The target was a small bacterial DUF1858 domain-containing protein, or possibly one domain of it. Its binding site was a largely helical surface, with adjoining loop residues, that mixed acidic side chains with hydrophobic patches and had a basic edge near the C-terminus.

Target sequence: MKIQKEMILLDIVEKYPETEDVFHMYDEVAGVCILCSNLFDSLEVVANKYDLDLEKFLQQLNRAIKK

The starting binder was an antibody Fv: VH: EVQLVESGGGLVQPGGSLRLSCAASGFTLSDYYMNWVRQAPGKGLEWVGEILSYAALGTTHYAESVKGRFTISRDDSKNSLYLQMNSLKTEDTAVYYCARRDYRIRLKSDENYYKDPWGQGTTVTVSS VL: DIVMTQTPLSLSVTPGQPASISCKSSQSLVDFRGRNLLNWVLQKPGQSPQRLIYEASNRDSGVPDRFSGSGSGTDFTLKISRVEAEDVGVYYCMQSLMGLTFGQGTKLEIK

All structures and binding outcomes here were predicted by computation, and none was measured in an assay. Numbering runs sequentially along each chain, without a standard antibody scheme. Binder residues are marked heavy-chain or light-chain, and all others belong to the target. Each candidate was made from the parent sequence, meaning the best design up to that point, and compared with it.

## Candidate 1: heavy-chain 103 and light-chain 31

Heavy-chain Y103L/light-chain D31M replaced a CDR-H3 tyrosine that rested against His24 and a CDR-L1 aspartate that only grazed Cys36. Predicted affinity fell sharply, and the changes were dropped. No reliable binding pose emerged, so contacts could not explain the loss or divide it between the two changes.

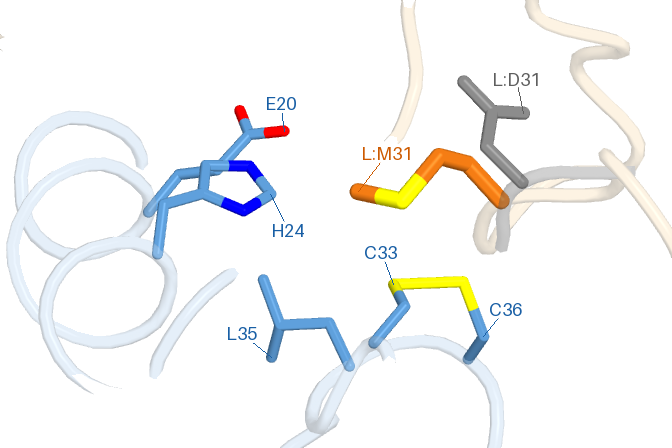
Light-chain D31M is shown with Glu20, His24, Cys33, Leu35 and Cys36, the old side chain in gray, the new one in orange and target residues in blue. Only one of the repeated predictions is pictured each time, with dashes for its possible hydrogen bonds; the text follows the consensus of the predictions, so the two can differ.

## Candidate 2: heavy-chain 103 and light-chain 31

Heavy-chain Y103Q/light-chain D31G exchanged the ring beside His24 for an amide and removed the side chain near Cys36. The pair scored below the parent sequence and was set aside. The glutamine only brushed Glu20 and Asp21, and the glycine remained marginal at Cys36. Light-chain Phe32 gained contact with Cys36, while light-chain Met98 lost Cys33. Losing the aromatic packing on His24 may have contributed, but neither change was isolated.

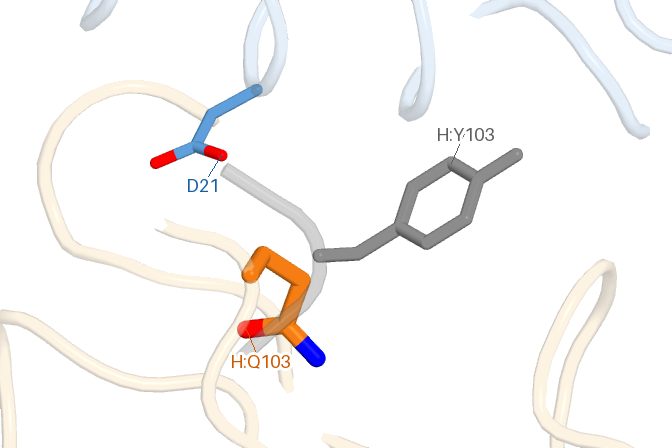
Heavy-chain Y103Q is shown near Asp21, with the old binder laid onto the new pose.

## Candidate 3: heavy-chain 57

Heavy-chain L57E put an acid in place of a CDR-H2 leucine that lay against Met25. Predicted affinity rose, and this became the parent sequence. The glutamate formed a salt bridge with Arg63. In the framework, heavy-chain Lys67 gained another with Glu28, which was no longer close to the like charge of light-chain Asp1. Better charge pairing probably outweighed the lost hydrophobic contact.

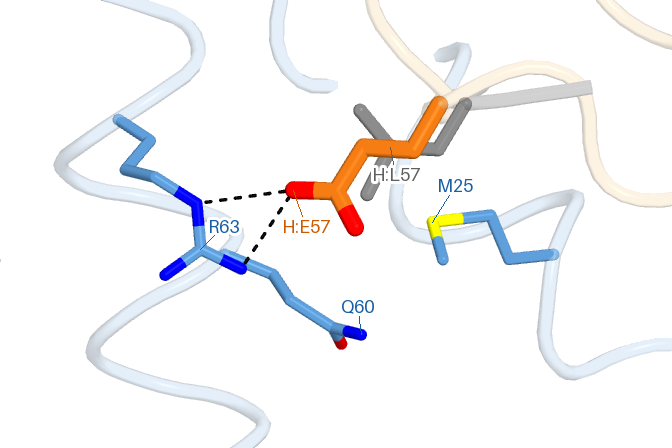
Heavy-chain L57E is shown with Met25, Gln60 and Arg63.

## Candidate 4: heavy-chain 107

Heavy-chain L107Y changed a CDR-H3 leucine that had no consistent contact with the target. The candidate scored about level with the parent sequence, which was retained. The tyrosine found no lasting partner either, suggesting that this position lay outside the working interface.

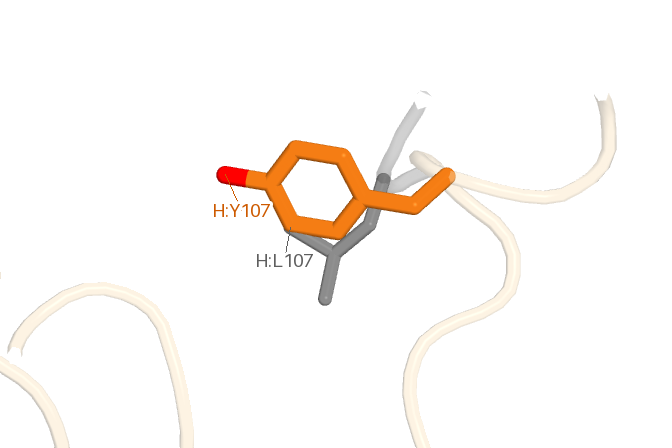
Heavy-chain L107Y is shown with no target residue near enough to draw.

## Candidate 5: heavy-chain 59 and light-chain 97

Heavy-chain T59L/light-chain L97Y enlarged a CDR-H2 threonine touching Met25 and a CDR-L3 leucine touching Cys33. Together they were predicted to weaken binding greatly, and neither was kept. The new leucine still met Met25, but the tyrosine only skimmed Cys33 and Cys36.

Heavy-chain Ser30, Asp31 and Tyr54 gained polar contacts at the target's basic edge, Arg63 and Lys67. Meanwhile, heavy-chain Leu52 lost His24, heavy-chain Glu57 lost its salt bridge, and heavy-chain His61 lost its hydrogen bond to the Met25 backbone. Added bulk at either position may have shifted the binder across the site.

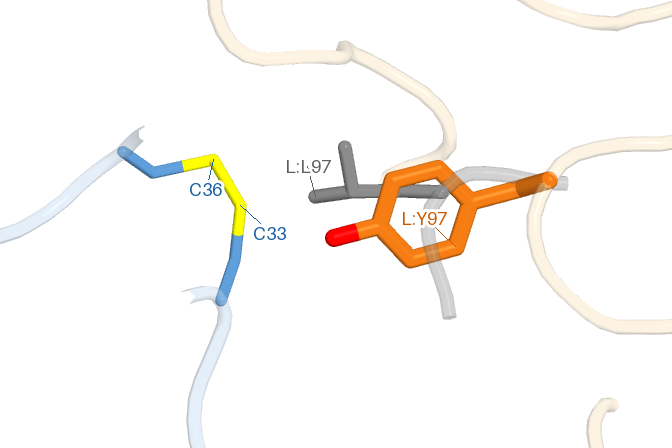
Light-chain L97Y is shown with Cys33 and Cys36.

## Candidate 6: heavy-chain 52

Heavy-chain L52K introduced a charge where a CDR-H2 leucine nestled against His24 and Met25. It scored far below the parent sequence and was discarded. The lysine kept contact with Met25 and formed a salt bridge with Glu28, but that acid now also lay near heavy-chain Glu50. Met25 lost both its packing with heavy-chain Thr59 and its hydrogen bond with heavy-chain His61. The new ion pair apparently could not pay for disturbing a close hydrophobic fit.

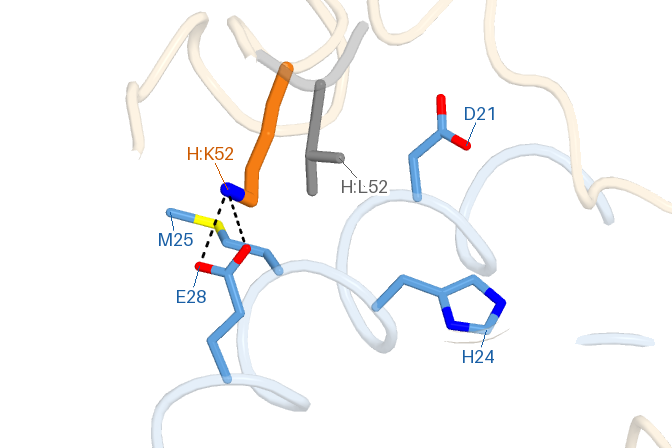
Heavy-chain L52K is shown with Asp21, His24, Met25 and Glu28.

## Candidate 7: heavy-chain 33

Heavy-chain Y33I removed a CDR-H1 tyrosine that hydrogen-bonded to Asp21 and leaned on Asp21 and His24. Predicted affinity fell, so the tyrosine stayed. Isoleucine made no stable target contact, and several other interactions disappeared, including the heavy-chain His61 hydrogen bond. The position probably needed the reach of the ring and its hydroxyl, neither of which isoleucine could supply.

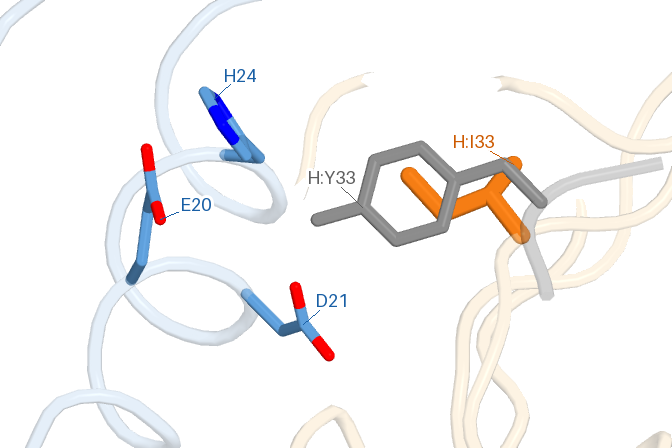
Heavy-chain Y33I is shown with Glu20, Asp21 and His24.

## Candidate 8: light-chain 32

Light-chain F32E replaced a CDR-L1 phenylalanine that covered Val13, Glu20, Leu35 and Leu39. The change was predicted to weaken binding and was not carried forward. Glutamate still reached both leucines, but it lost Val13 and brought a negative charge close to Glu20. A hydrophobic patch bordered by an acid was likely a poor setting for a carboxylate.

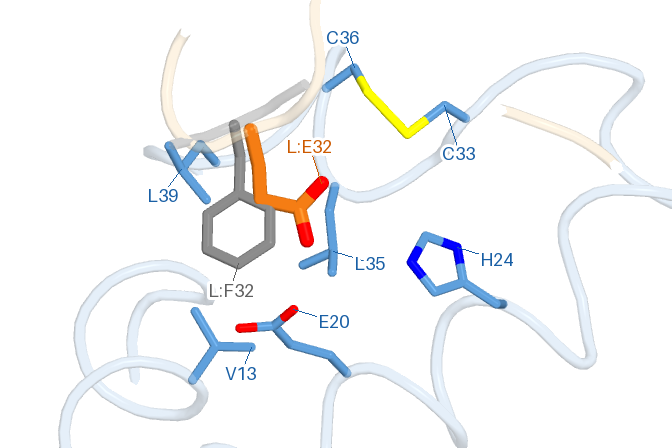
Light-chain F32E is shown with target residues including Val13, Glu20, Leu35 and Leu39.

## Candidate 9: light-chain 31

Light-chain D31I placed a branched hydrophobic residue where aspartate had lightly touched Cys36. Predicted affinity fell steeply, leaving the parent sequence in place. Isoleucine made only glancing contact with Cys33 and Cys36, while light-chain Phe32 lost Leu35 and light-chain Arg33 lost its salt bridge with Glu20. The aspartate may have held CDR-L1 in shape for its neighbors. That reading also fitted candidates 1 and 2, although both carried a second change.

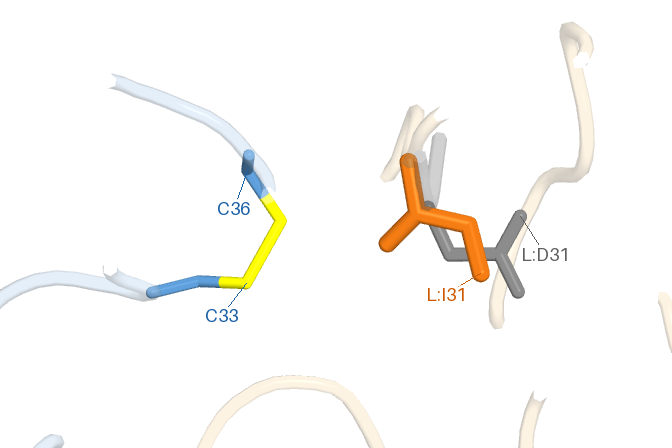
Light-chain D31I is shown with Cys33 and Cys36.

## Candidate 10: heavy-chain 59

Heavy-chain T59V swapped a hydroxyl for a methyl group on the threonine that contacted Met25. This candidate scored below the parent sequence and was dropped. Valine preserved the packing, and heavy-chain Tyr103 gained contacts with Glu20 and His24, but heavy-chain His61 lost its bond to the Met25 backbone. That bond had also vanished with leucine here in candidate 5, so the hydroxyl may have helped organize the local geometry.

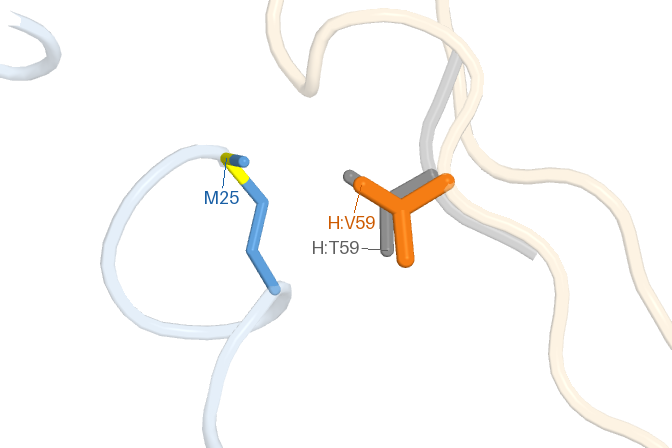
Heavy-chain T59V is shown with Met25.

## Candidate 11: heavy-chain 57 and light-chain 32

Heavy-chain E57W/light-chain F32L replaced the glutamate paired with Arg63 and the phenylalanine spanning Val13, Glu20, Leu35 and Leu39. Predicted affinity was essentially unchanged, and the parent sequence stood. Tryptophan gave up the salt bridge but spread across Val22, Met25, Gln60, Arg63 and Ala64, whereas the smaller leucine retained only Leu35. A gain on one side may have offset a loss on the other, though neither change was tested alone.

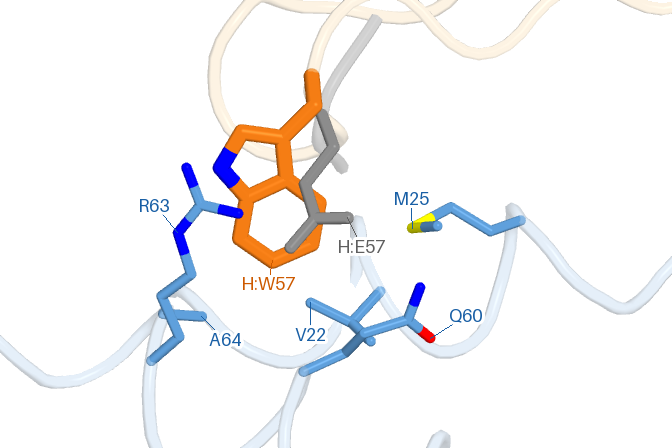
Heavy-chain E57W is shown with Val22, Met25, Gln60, Arg63 and Ala64.

## Candidate 12: heavy-chain 56

Heavy-chain A56H put an imidazole ring on a CDR-H2 residue that sat against Asp21 and Met25. It was predicted to weaken binding severely and was rejected. The complex could not be modelled with confidence, so the cause remained uncertain, although histidine may simply have been too large for the space.

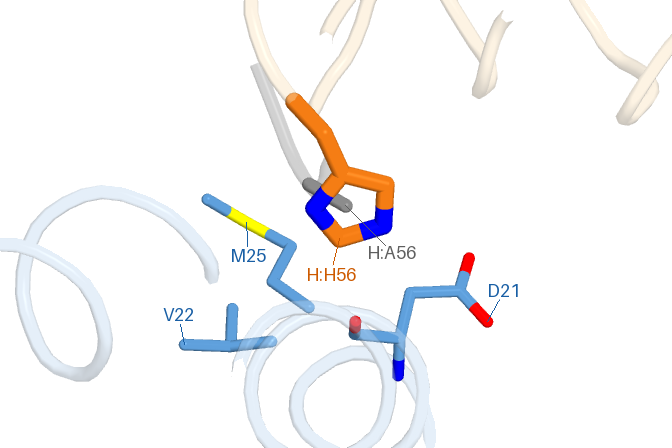
Heavy-chain A56H is shown with Asp21, Val22 and Met25.

## Candidate 13: heavy-chain 57

Heavy-chain E57G removed the side chain that bridged to Arg63. The result scored far below the parent sequence, which kept its glutamate. There was no dependable pose to interpret. Leucine, glutamate and tryptophan had each reached the target from here, so glycine plausibly cost that contact and loosened CDR-H2 as well.

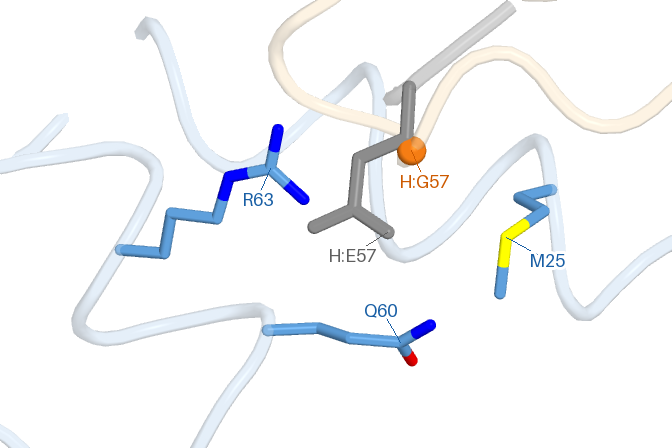
Heavy-chain E57G is shown with Met25, Gln60 and Arg63.

## Candidate 14: heavy-chain 103 and 106

Heavy-chain Y103F/R106Y changed two CDR-H3 residues. In the parent sequence, the tyrosine made only faint contact with Glu20 and His24, and the arginine with Glu18. Predicted affinity rose, and both changes entered the parent sequence. Heavy-chain Phe103 settled against His24, while heavy-chain Tyr106 lay along Pro17, Glu18 and Asp21 and hydrogen-bonded to Asp21. Both rings appeared to fit the helical surface more closely, but their contributions could not be separated.

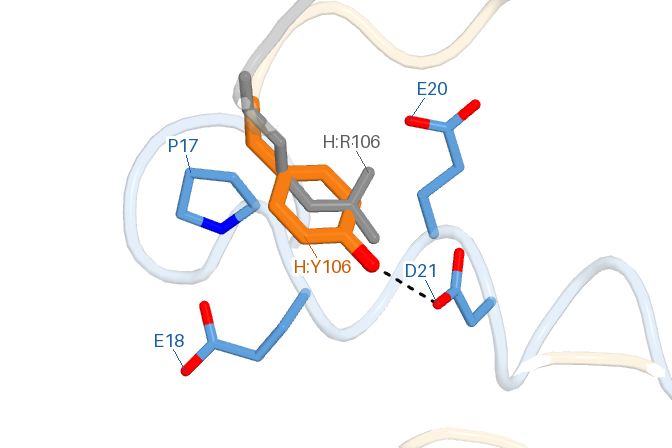
Heavy-chain R106Y is shown with Pro17, Glu18, Glu20 and Asp21.

## Candidate 15: heavy-chain 55

Heavy-chain A55L lengthened a CDR-H2 alanine that touched only Asp21. The change was predicted to strengthen binding and was adopted. Leucine kept Asp21 and also reached Glu18, Ala64 and the target's Lys67. It probably filled open space, packing against the alanine and the carbon portions of the charged side chains.

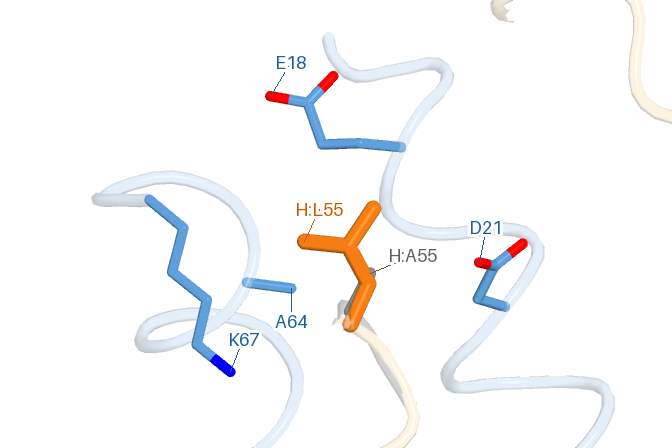
Heavy-chain A55L is shown with the target's Glu18, Asp21, Ala64 and Lys67.

## The resulting design

Candidate 15 was the best overall, carrying heavy-chain A55L/L57E/Y103F/R106Y with an unchanged light chain. It scored far above the starting binder, and its interface was predicted with confidence.

Final sequence: VH: EVQLVESGGGLVQPGGSLRLSCAASGFTLSDYYMNWVRQAPGKGLEWVGEILSYLAEGTTHYAESVKGRFTISRDDSKNSLYLQMNSLKTEDTAVYYCARRDFRIYLKSDENYYKDPWGQGTTVTVSS VL: DIVMTQTPLSLSVTPGQPASISCKSSQSLVDFRGRNLLNWVLQKPGQSPQRLIYEASNRDSGVPDRFSGSGSGTDFTLKISRVEAEDVGVYYCMQSLMGLTFGQGTKLEIK

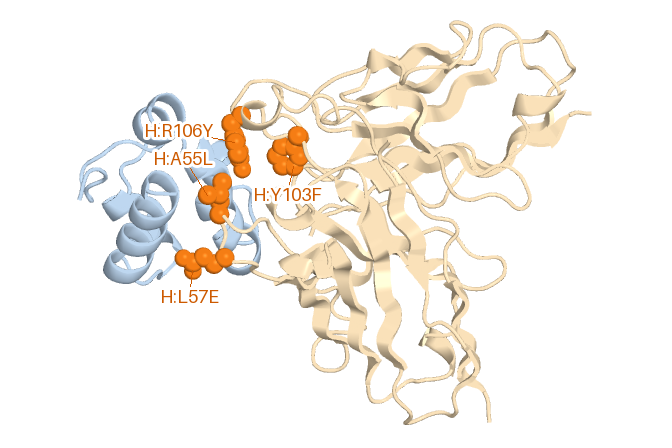
The whole final complex is shown with the target in pale blue, the binder in pale orange and the side chains that differ from the start as orange spheres.

## What the predictions favored

The modelled interface centered on Asp21, His24 and Met25. Around the first two, the predictions favored aromatic residues: heavy-chain Tyr33, and heavy-chain Phe103 and Tyr106 as a pair. Asp21 accepted hydrogen bonds from both tyrosines and heavy-chain Ser53, and formed a salt bridge with heavy-chain Arg104. Around Met25, they favored hydrophobic heavy-chain Leu52, small heavy-chain Ala56 and hydroxyl-bearing heavy-chain Thr59, with the backbone bond from heavy-chain His61 intact.

Toward the target's C-terminus, heavy-chain position 55 suited the longer reach of leucine, and heavy-chain position 57 suited an acid facing Arg63, with tryptophan an unresolved alternative. On the other side of the site, the preferred arrangement kept light-chain Phe32 on the Leu35 and Leu39 patch, light-chain Asp31 beside it, and light-chain Leu97 and Met98 against Cys33.

The predictions argued against lysine at heavy-chain 52, an acid at light-chain 32, a bulky ring at heavy-chain 56, glycine at heavy-chain 57, and aliphatic replacements for heavy-chain Tyr33 or Thr59. They also disfavored replacing light-chain Asp31, even though it made little direct contact with the target.